The binder covered a stretch of a putative pyridoxamine 5'-phosphate oxidase family protein from the Terrabacteria group, where strands and loops present hydrophobic side chains flanked by charged ones. All structures and binding changes here were computed, and none was observed experimentally.

Target sequence: MNRVVEELKKVKIFYIATVEDDQPRVRPFSSIAEFEGNAYICTGKHKEIYSQISKNPKIELSGMYDGGTWLRVSATLELDERVEAQESVLNDPTGPSQLYKPNDGRFVVYKLTNVKALKYNFYAAPEEIK

Starting binder, 76 residues: GEEEIIAAAEAVIAATAGDNSERAKKKRRSLGLLIMQLRVLQGMRDNKDAIDPSDAPEIAIMIKFIANEIQKVAAQ

Predicted starting complex, target first:
Amino acid sequence: MNRVVEELKKVKIFYIATVEDDQPRVRPFSSIAEFEGNAYICTGKHKEIYSQISKNPKIELSGMYDGGTWLRVSATLELDERVEAQESVLNDPTGPSQLYKPNDGRFVVYKLTNVKALKYNFYAAPEEIK
Amino acid sequence: GEEEIIAAAEAVIAATAGDNSERAKKKRRSLGLLIMQLRVLQGMRDNKDAIDPSDAPEIAIMIKFIANEIQKVAAQ
């Protein structure tokens, strides 16, 4: 099990930061999946986030655990056009199968690469998630 | 509906308040966070100036997802 996927599923609703030129943009996400041992997120080509990622694939994710501690995940997104990747994301219980179908001309999935994940708390140094 | 789900979860929190087991404490914390997440998402849905319009379908799905998670945790 990919540890970043496991941790993001614990937080359930997380927020993804992207960059539009020099401006940070942030919005909530809930979909996270594992394919070929890597963490995957997704969006649609009609969304502003798609054009933002296409120009700058560096992102950060953040979310809160039920005790008020929190998670930060930095990554570089890599587009994966294979139907198998799309199916894995859509078949995940968190996947947006209500909105998208494989190869529907809009749905895109991204592998998280160059991942740095830190679990923060109130009392000690953050724990690196490996 | 959403308000009935929140009310039922709040009733579980209240009914278990005297149970100091780790299982019961974790359940109440989980329900508390989930209710908060649902309320935030409801705020985004109900204040359309606060969100990018293209995110509205995803916010609706997140509301359904979190409402379902509340029911699952409350039933545990």

The binder's second and third helices lay across the target's hydrophobic I13, P28 and F29, with K12, K47 and D66 nearby. Throughout, such labels denote target residues, while binder residues go by position. The starting design served as the current lead until a mutant displaced it.

The first mutant changed R to Y at position 29, L to Q at 34 and D to V at 55. The arginine had grazed D66, the leucine had grazed K12, and the aspartate had formed a salt bridge with K47. It was predicted to hold the target far more loosely than the current lead. No reliable pose emerged, but valine cannot pair with lysine, which may have mattered.

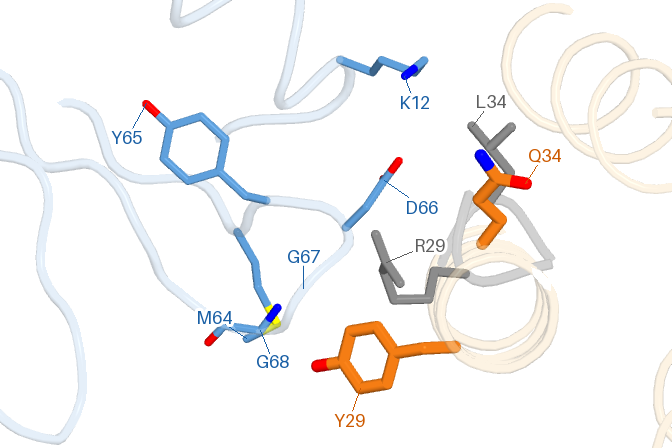
R to Y at 29 and L to Q at 34 near K12 and D66, with old side chains gray, new ones orange and target residues blue. In every panel, a dashed line is a polar contact in that particular model; the text counts only contacts that most of the models share.

Next came Q to F at position 37 and M to Q at 62. The glutamine had touched I13 and hydrogen-bonded to the V11 backbone; the methionine had rested on I13, P28 and F29. Predicted affinity fell sharply. The pose was uncertain, though a polar amide probably suited that hydrophobic patch poorly.

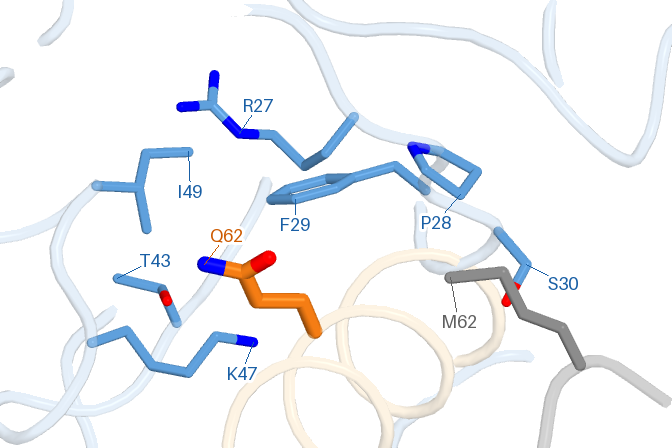
M to Q at 62, overlaid on the earlier pose, near P28 and F29.

Another mutant combined L to D at position 34, Q to S at 37 and E to D at 58. The leucine and glutamine had met K12, V11 and I13; the glutamate had bridged to K47, touched L99 and hydrogen-bonded to Y100. Predicted binding was stronger, and this became the current lead. Aspartate 34 formed a salt bridge with K12, serine 37 kept only I13, and aspartate 58 kept only its K47 bridge. The new charge pair plausibly helped, although no change was tested alone.

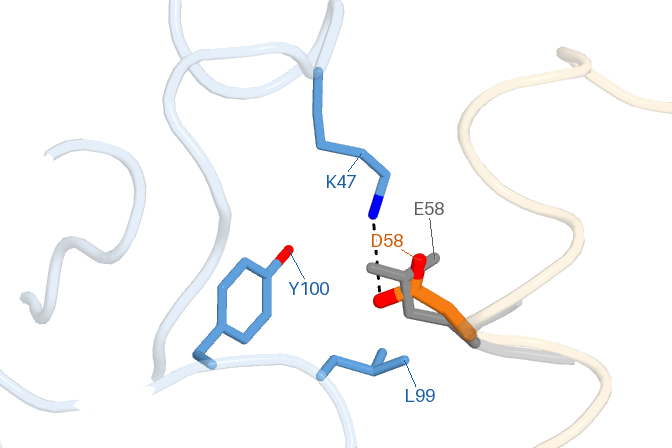
E to D at 58 with K47, L99 and Y100.

L to F at position 33, M to K at 62 and F to Q at 65 followed. The leucine had lain against M64, Y65 and D66, the methionine in the hydrophobic patch, and the phenylalanine against K12, I13, S30 and T94. The modelled grip was much looser. No trustworthy pose resulted; burying a charge and an amide was probably costly.

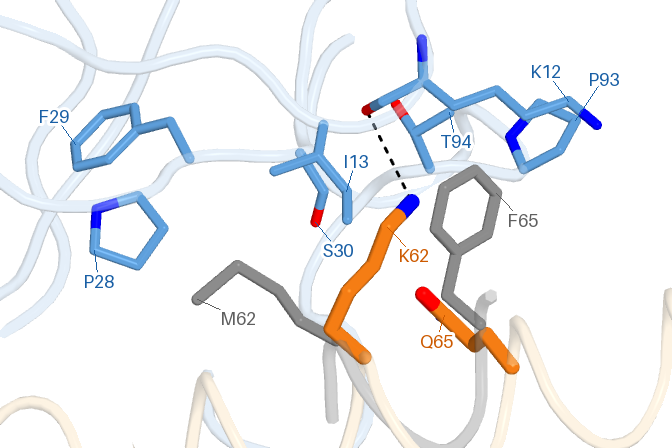
M to K at 62 and F to Q at 65 near I13, P28 and F29.

D to E at position 58 came with F to L at 65, altering a K47 partner and the ring over I13. The prediction was a large loss in affinity. Glutamate regained L99 and Y100, but leucine only skimmed S30, and methionine 62 lost that residue. The missing ring seemed the likelier cause.

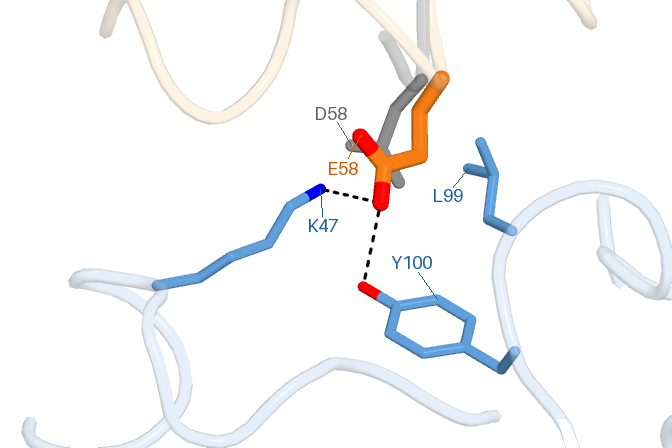
D to E at 58 with K47, L99 and Y100.

F to I at position 65 and I to R at 66 replaced two residues touching K12 and I13. Computed binding was far weaker, with no dependable pose. Isoleucine covers less surface than a ring, and arginine may have repelled K12.

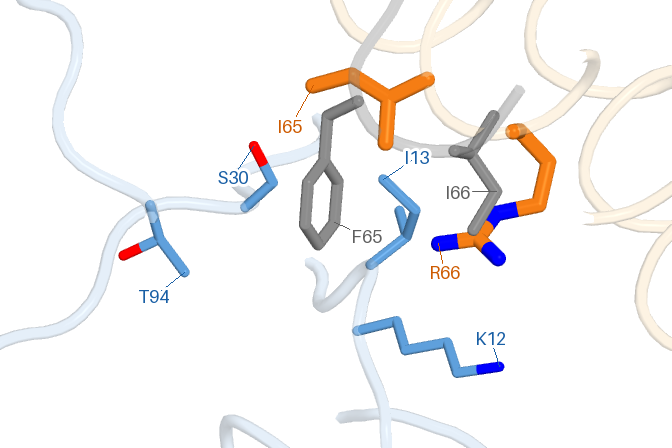
F to I at 65 and I to R at 66 near K12 and I13.

M to F at position 44 and M to S at 62 exchanged two methionines that met P28. This mutant was expected to hold on far less tightly. Its placement was unresolved, but small serine could have left the patch uncovered.

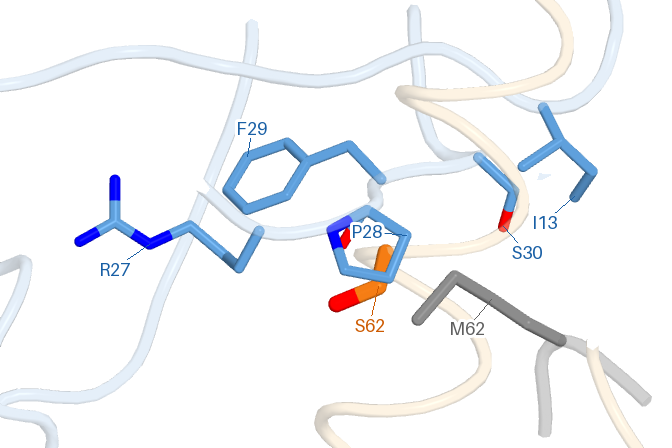
M to S at 62, overlaid on the earlier pose, near I13, P28 and F29.

The next changes were K to W at position 26, L to V at 33 and P to E at 57. The lysine had bridged to D66, the leucine had met M64 through D66, and the proline had touched L99. Modelled affinity dropped steeply, and the pose was unclear. Losing a charge pair and shortening a packing residue could both have contributed.

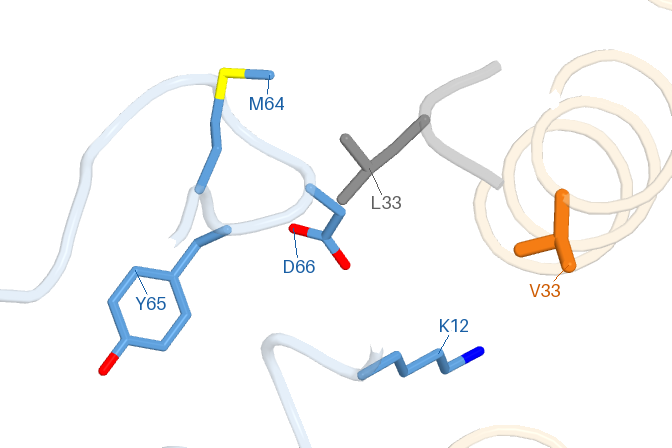
L to V at 33, overlaid on the earlier pose, near M64, Y65 and D66.

L to R at position 33 was paired with S to G at 54. The leucine had lain along M64 through D66, and the serine against K47. Predicted binding was much stronger, making this the current lead. Arginine kept the leucine's contacts and hydrogen-bonded to the K10 and M64 backbones, while glycine only brushed H46 and K47. Arginine's long stem and polar tip probably outweighed its nearness to positive K12, though the glycine may have contributed.

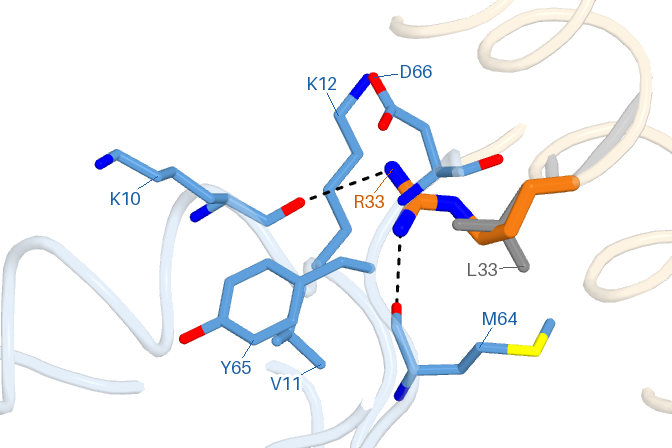
L to R at 33 with K10, K12, M64 and D66.

Then came R to A at position 33, M to L at 62 and E to M at 69. These residues had supplied the backbone hydrogen bonds, patch coverage and a K12 salt bridge, respectively. The predicted hold was far looser than the current lead's. No credible pose emerged; removing two polar anchors was a plausible cause.

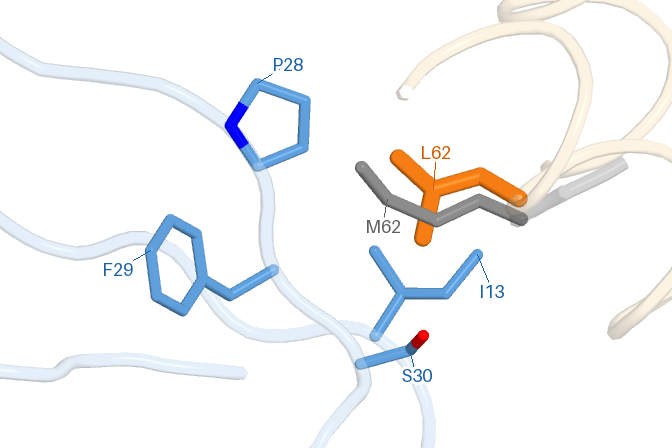
M to L at 62 near I13, P28 and F29.

D to H at position 52, P to W at 57 and M to I at 62 altered an aspartate near like-charged E48, the L99 contact and the patch methionine. Computed affinity suffered a large loss. Histidine hydrogen-bonded to E48, but tryptophan found no steady partner, isoleucine missed I13, and binder positions 41 and 44 lost their hydrophobic contacts. Poorer packing apparently outweighed the relieved repulsion.

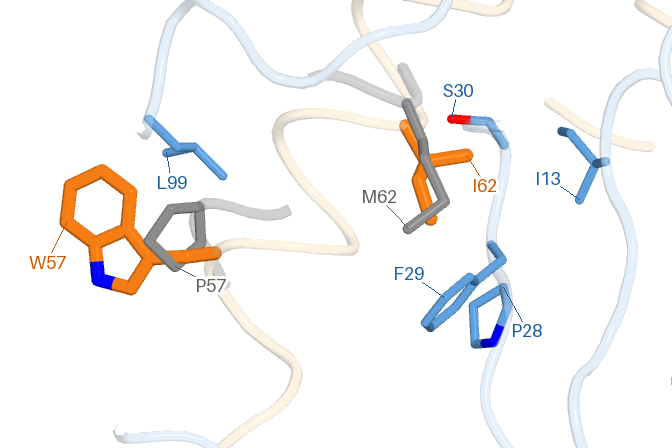
M to I at 62 and P to W at 57 near I13, P28 and L99.

M to W at position 44, D to P at 58 and M to S at 62 replaced two P28 contacts and a K47 partner. Binding was predicted to be much weaker, and the pose was undetermined. Besides the thinner patch coverage, proline may have distorted the third helix.

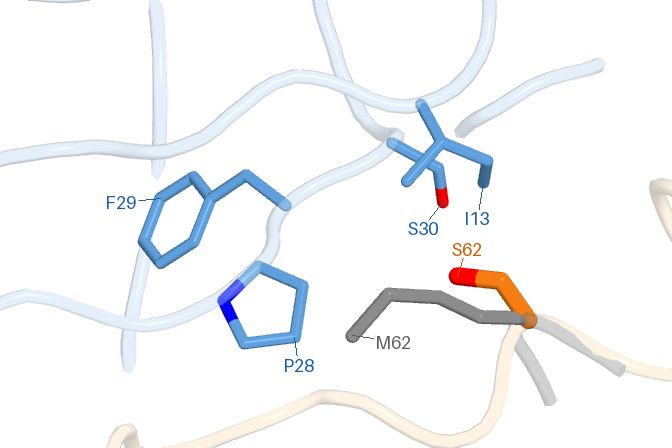
M to S at 62, overlaid on the earlier pose, near I13, P28 and F29.

D to N at position 58 and E to I at 69 changed acids bridging to K47 and K12. The mutant was expected to cling far more loosely. Asparagine hydrogen-bonded to K47 and isoleucine touched K12, but both salt bridges vanished, as did a hydrogen bond from serine 30 to D66. This suggested that the lysines needed charge as well as contact.

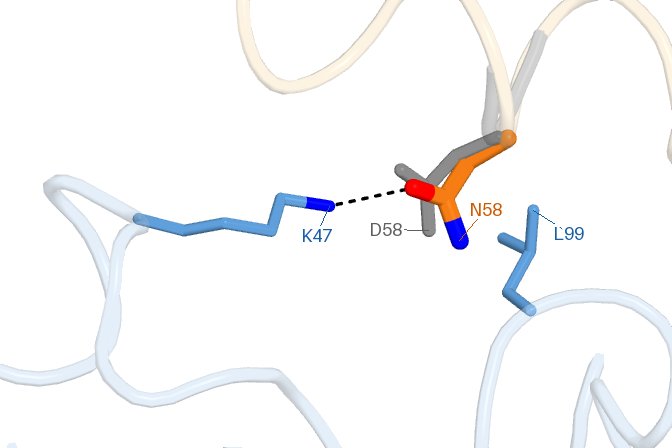
D to N at 58 with K47 and L99.

R to V at position 33, D to S at 55 and D to F at 58 replaced the backbone-binding arginine and both K47 partners. Predicted affinity fell heavily. No pose was convincing, perhaps because K47 was left without either acid.

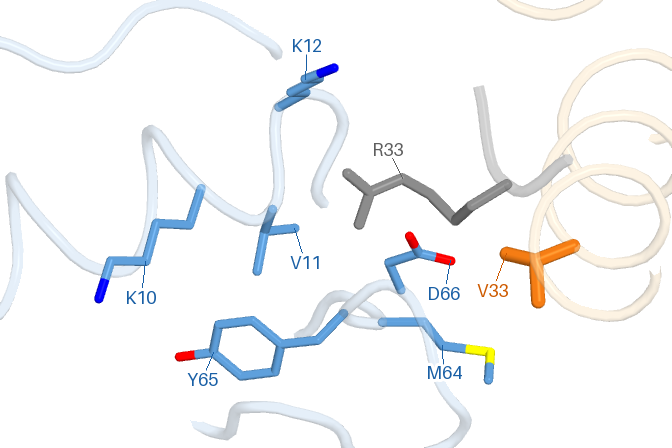
R to V at 33 near K10, M64 and D66.

R to E at positions 29 and 33 accompanied D to F at 58. Both arginines had touched D66, and the aspartate had paired with K47. Modelled binding was far weaker, with the placement in doubt. Two new acids beside D66 would probably have repelled it.

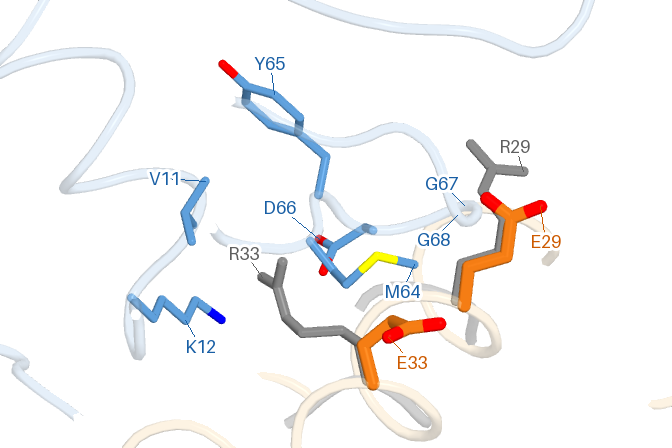
R to E at 29 and 33 near Y65 and D66.

G to D at position 1, A to Y at 50 and I to E at 51 changed loop residues with no steady target contact. This mutant was predicted to hold on more tightly and became the current lead. Glutamate 51 touched R25 and bridged to R27, and aspartate 52 gained a hydrogen bond to the E48 backbone. Positions 1 and 50 still had no partner, so the gain probably came from the wider contact around 51 and 52.

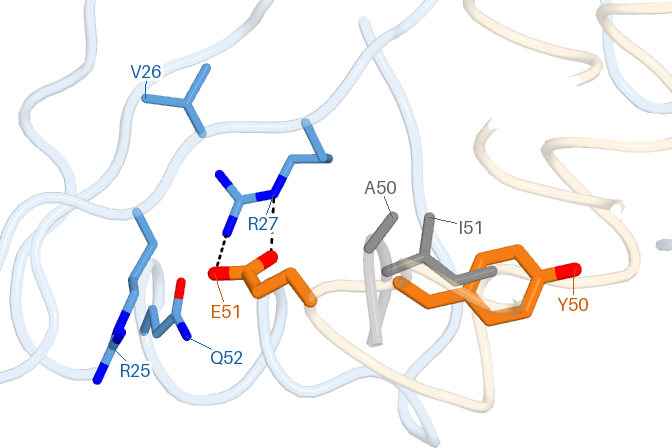
I to E at 51 and A to Y at 50 near R25 and R27, with the old binder overlaid on the new pose.

E to D at position 51 and F to Y at 65 altered the R27 partner and the ring over I13. Predicted affinity was about unchanged, so the current lead stayed. Tyrosine kept all the ring's contacts, while aspartate lost the bridge and merely grazed R25 and E48. Either that bridge mattered little or tyrosine made up for it.

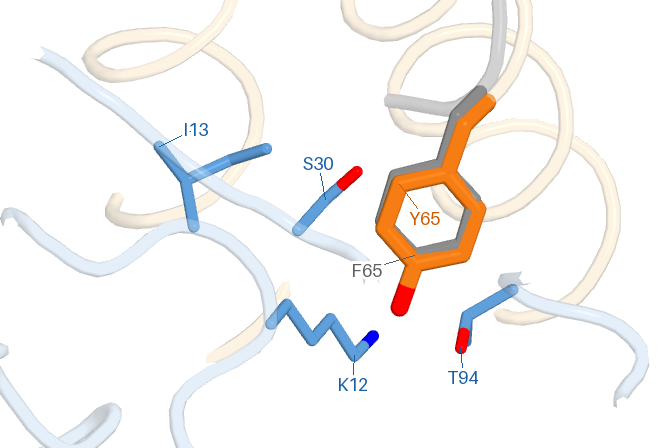
F to Y at 65 with K12, I13, S30 and T94.

R to H at position 29, S to Y at 37 and M to I at 44 changed residues touching D66, I13 and P28, respectively. Computed binding was much weaker. Tyrosine may have crowded I13, but without a reliable pose the contacts offered no explanation.

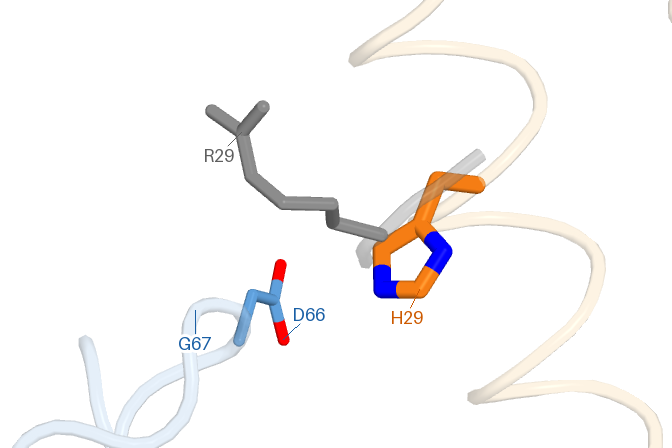
R to H at 29 near D66 and G67.

K to S at position 26, S to A at 37 and L to A at 41 shortened residues that had bridged to D66, touched I13, and spanned I13 and P28, respectively. The predicted hold loosened greatly, leaving no secure pose. The lost charge and hydrophobic bulk were likely contributors.

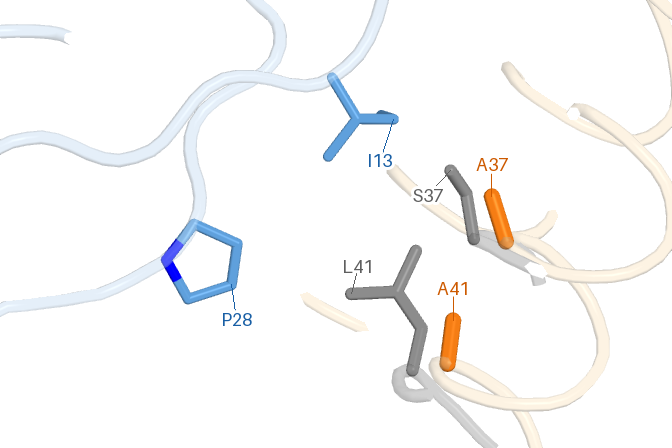
L to A at 41 and S to A at 37 near I13 and P28.

The best design overall was the mutant that introduced D1, Y50 and E51 into the binder, carrying forward R at 33, D at 34, S at 37, G at 54 and D at 58. Its modelled interface was confident, and its predicted binding far exceeded the start's.

Final sequence: DEEEIIAAAEAVIAATAGDNSERAKKKRRSLGRDIMSLRVLQGMRDNKDYEDPGDAPDIAIMIKFIANEIQKVAAQ

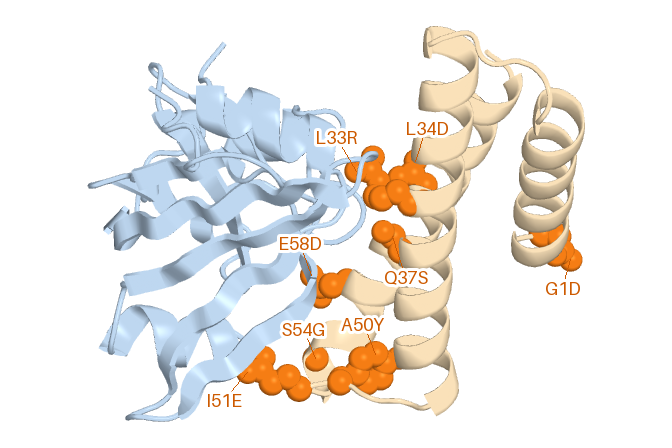
The final complex, with target pale blue, binder pale orange and side chains differing from the start as orange spheres.

The predictions favored a hydrophobic center over I13, P28 and F29, with leucine at 41, methionines at 44 and 62, an aromatic ring at 65 and isoleucine at 66. Around it they favored complementary charges: acids at 34 and 69 for K12, acids at 55 and 58 for K47, and lysine at 26 for D66. Arginine at 33 reached the target backbone, serine fitted at 37, and an acid at 51 extended the edge toward R25.

They disfavored replacing methionine 62, even with leucine or isoleucine, removing the ring at 65, neutralizing the lysines' partners, or placing acids beside D66. Because every mutant carried several changes, these preferences remained inferences from combinations.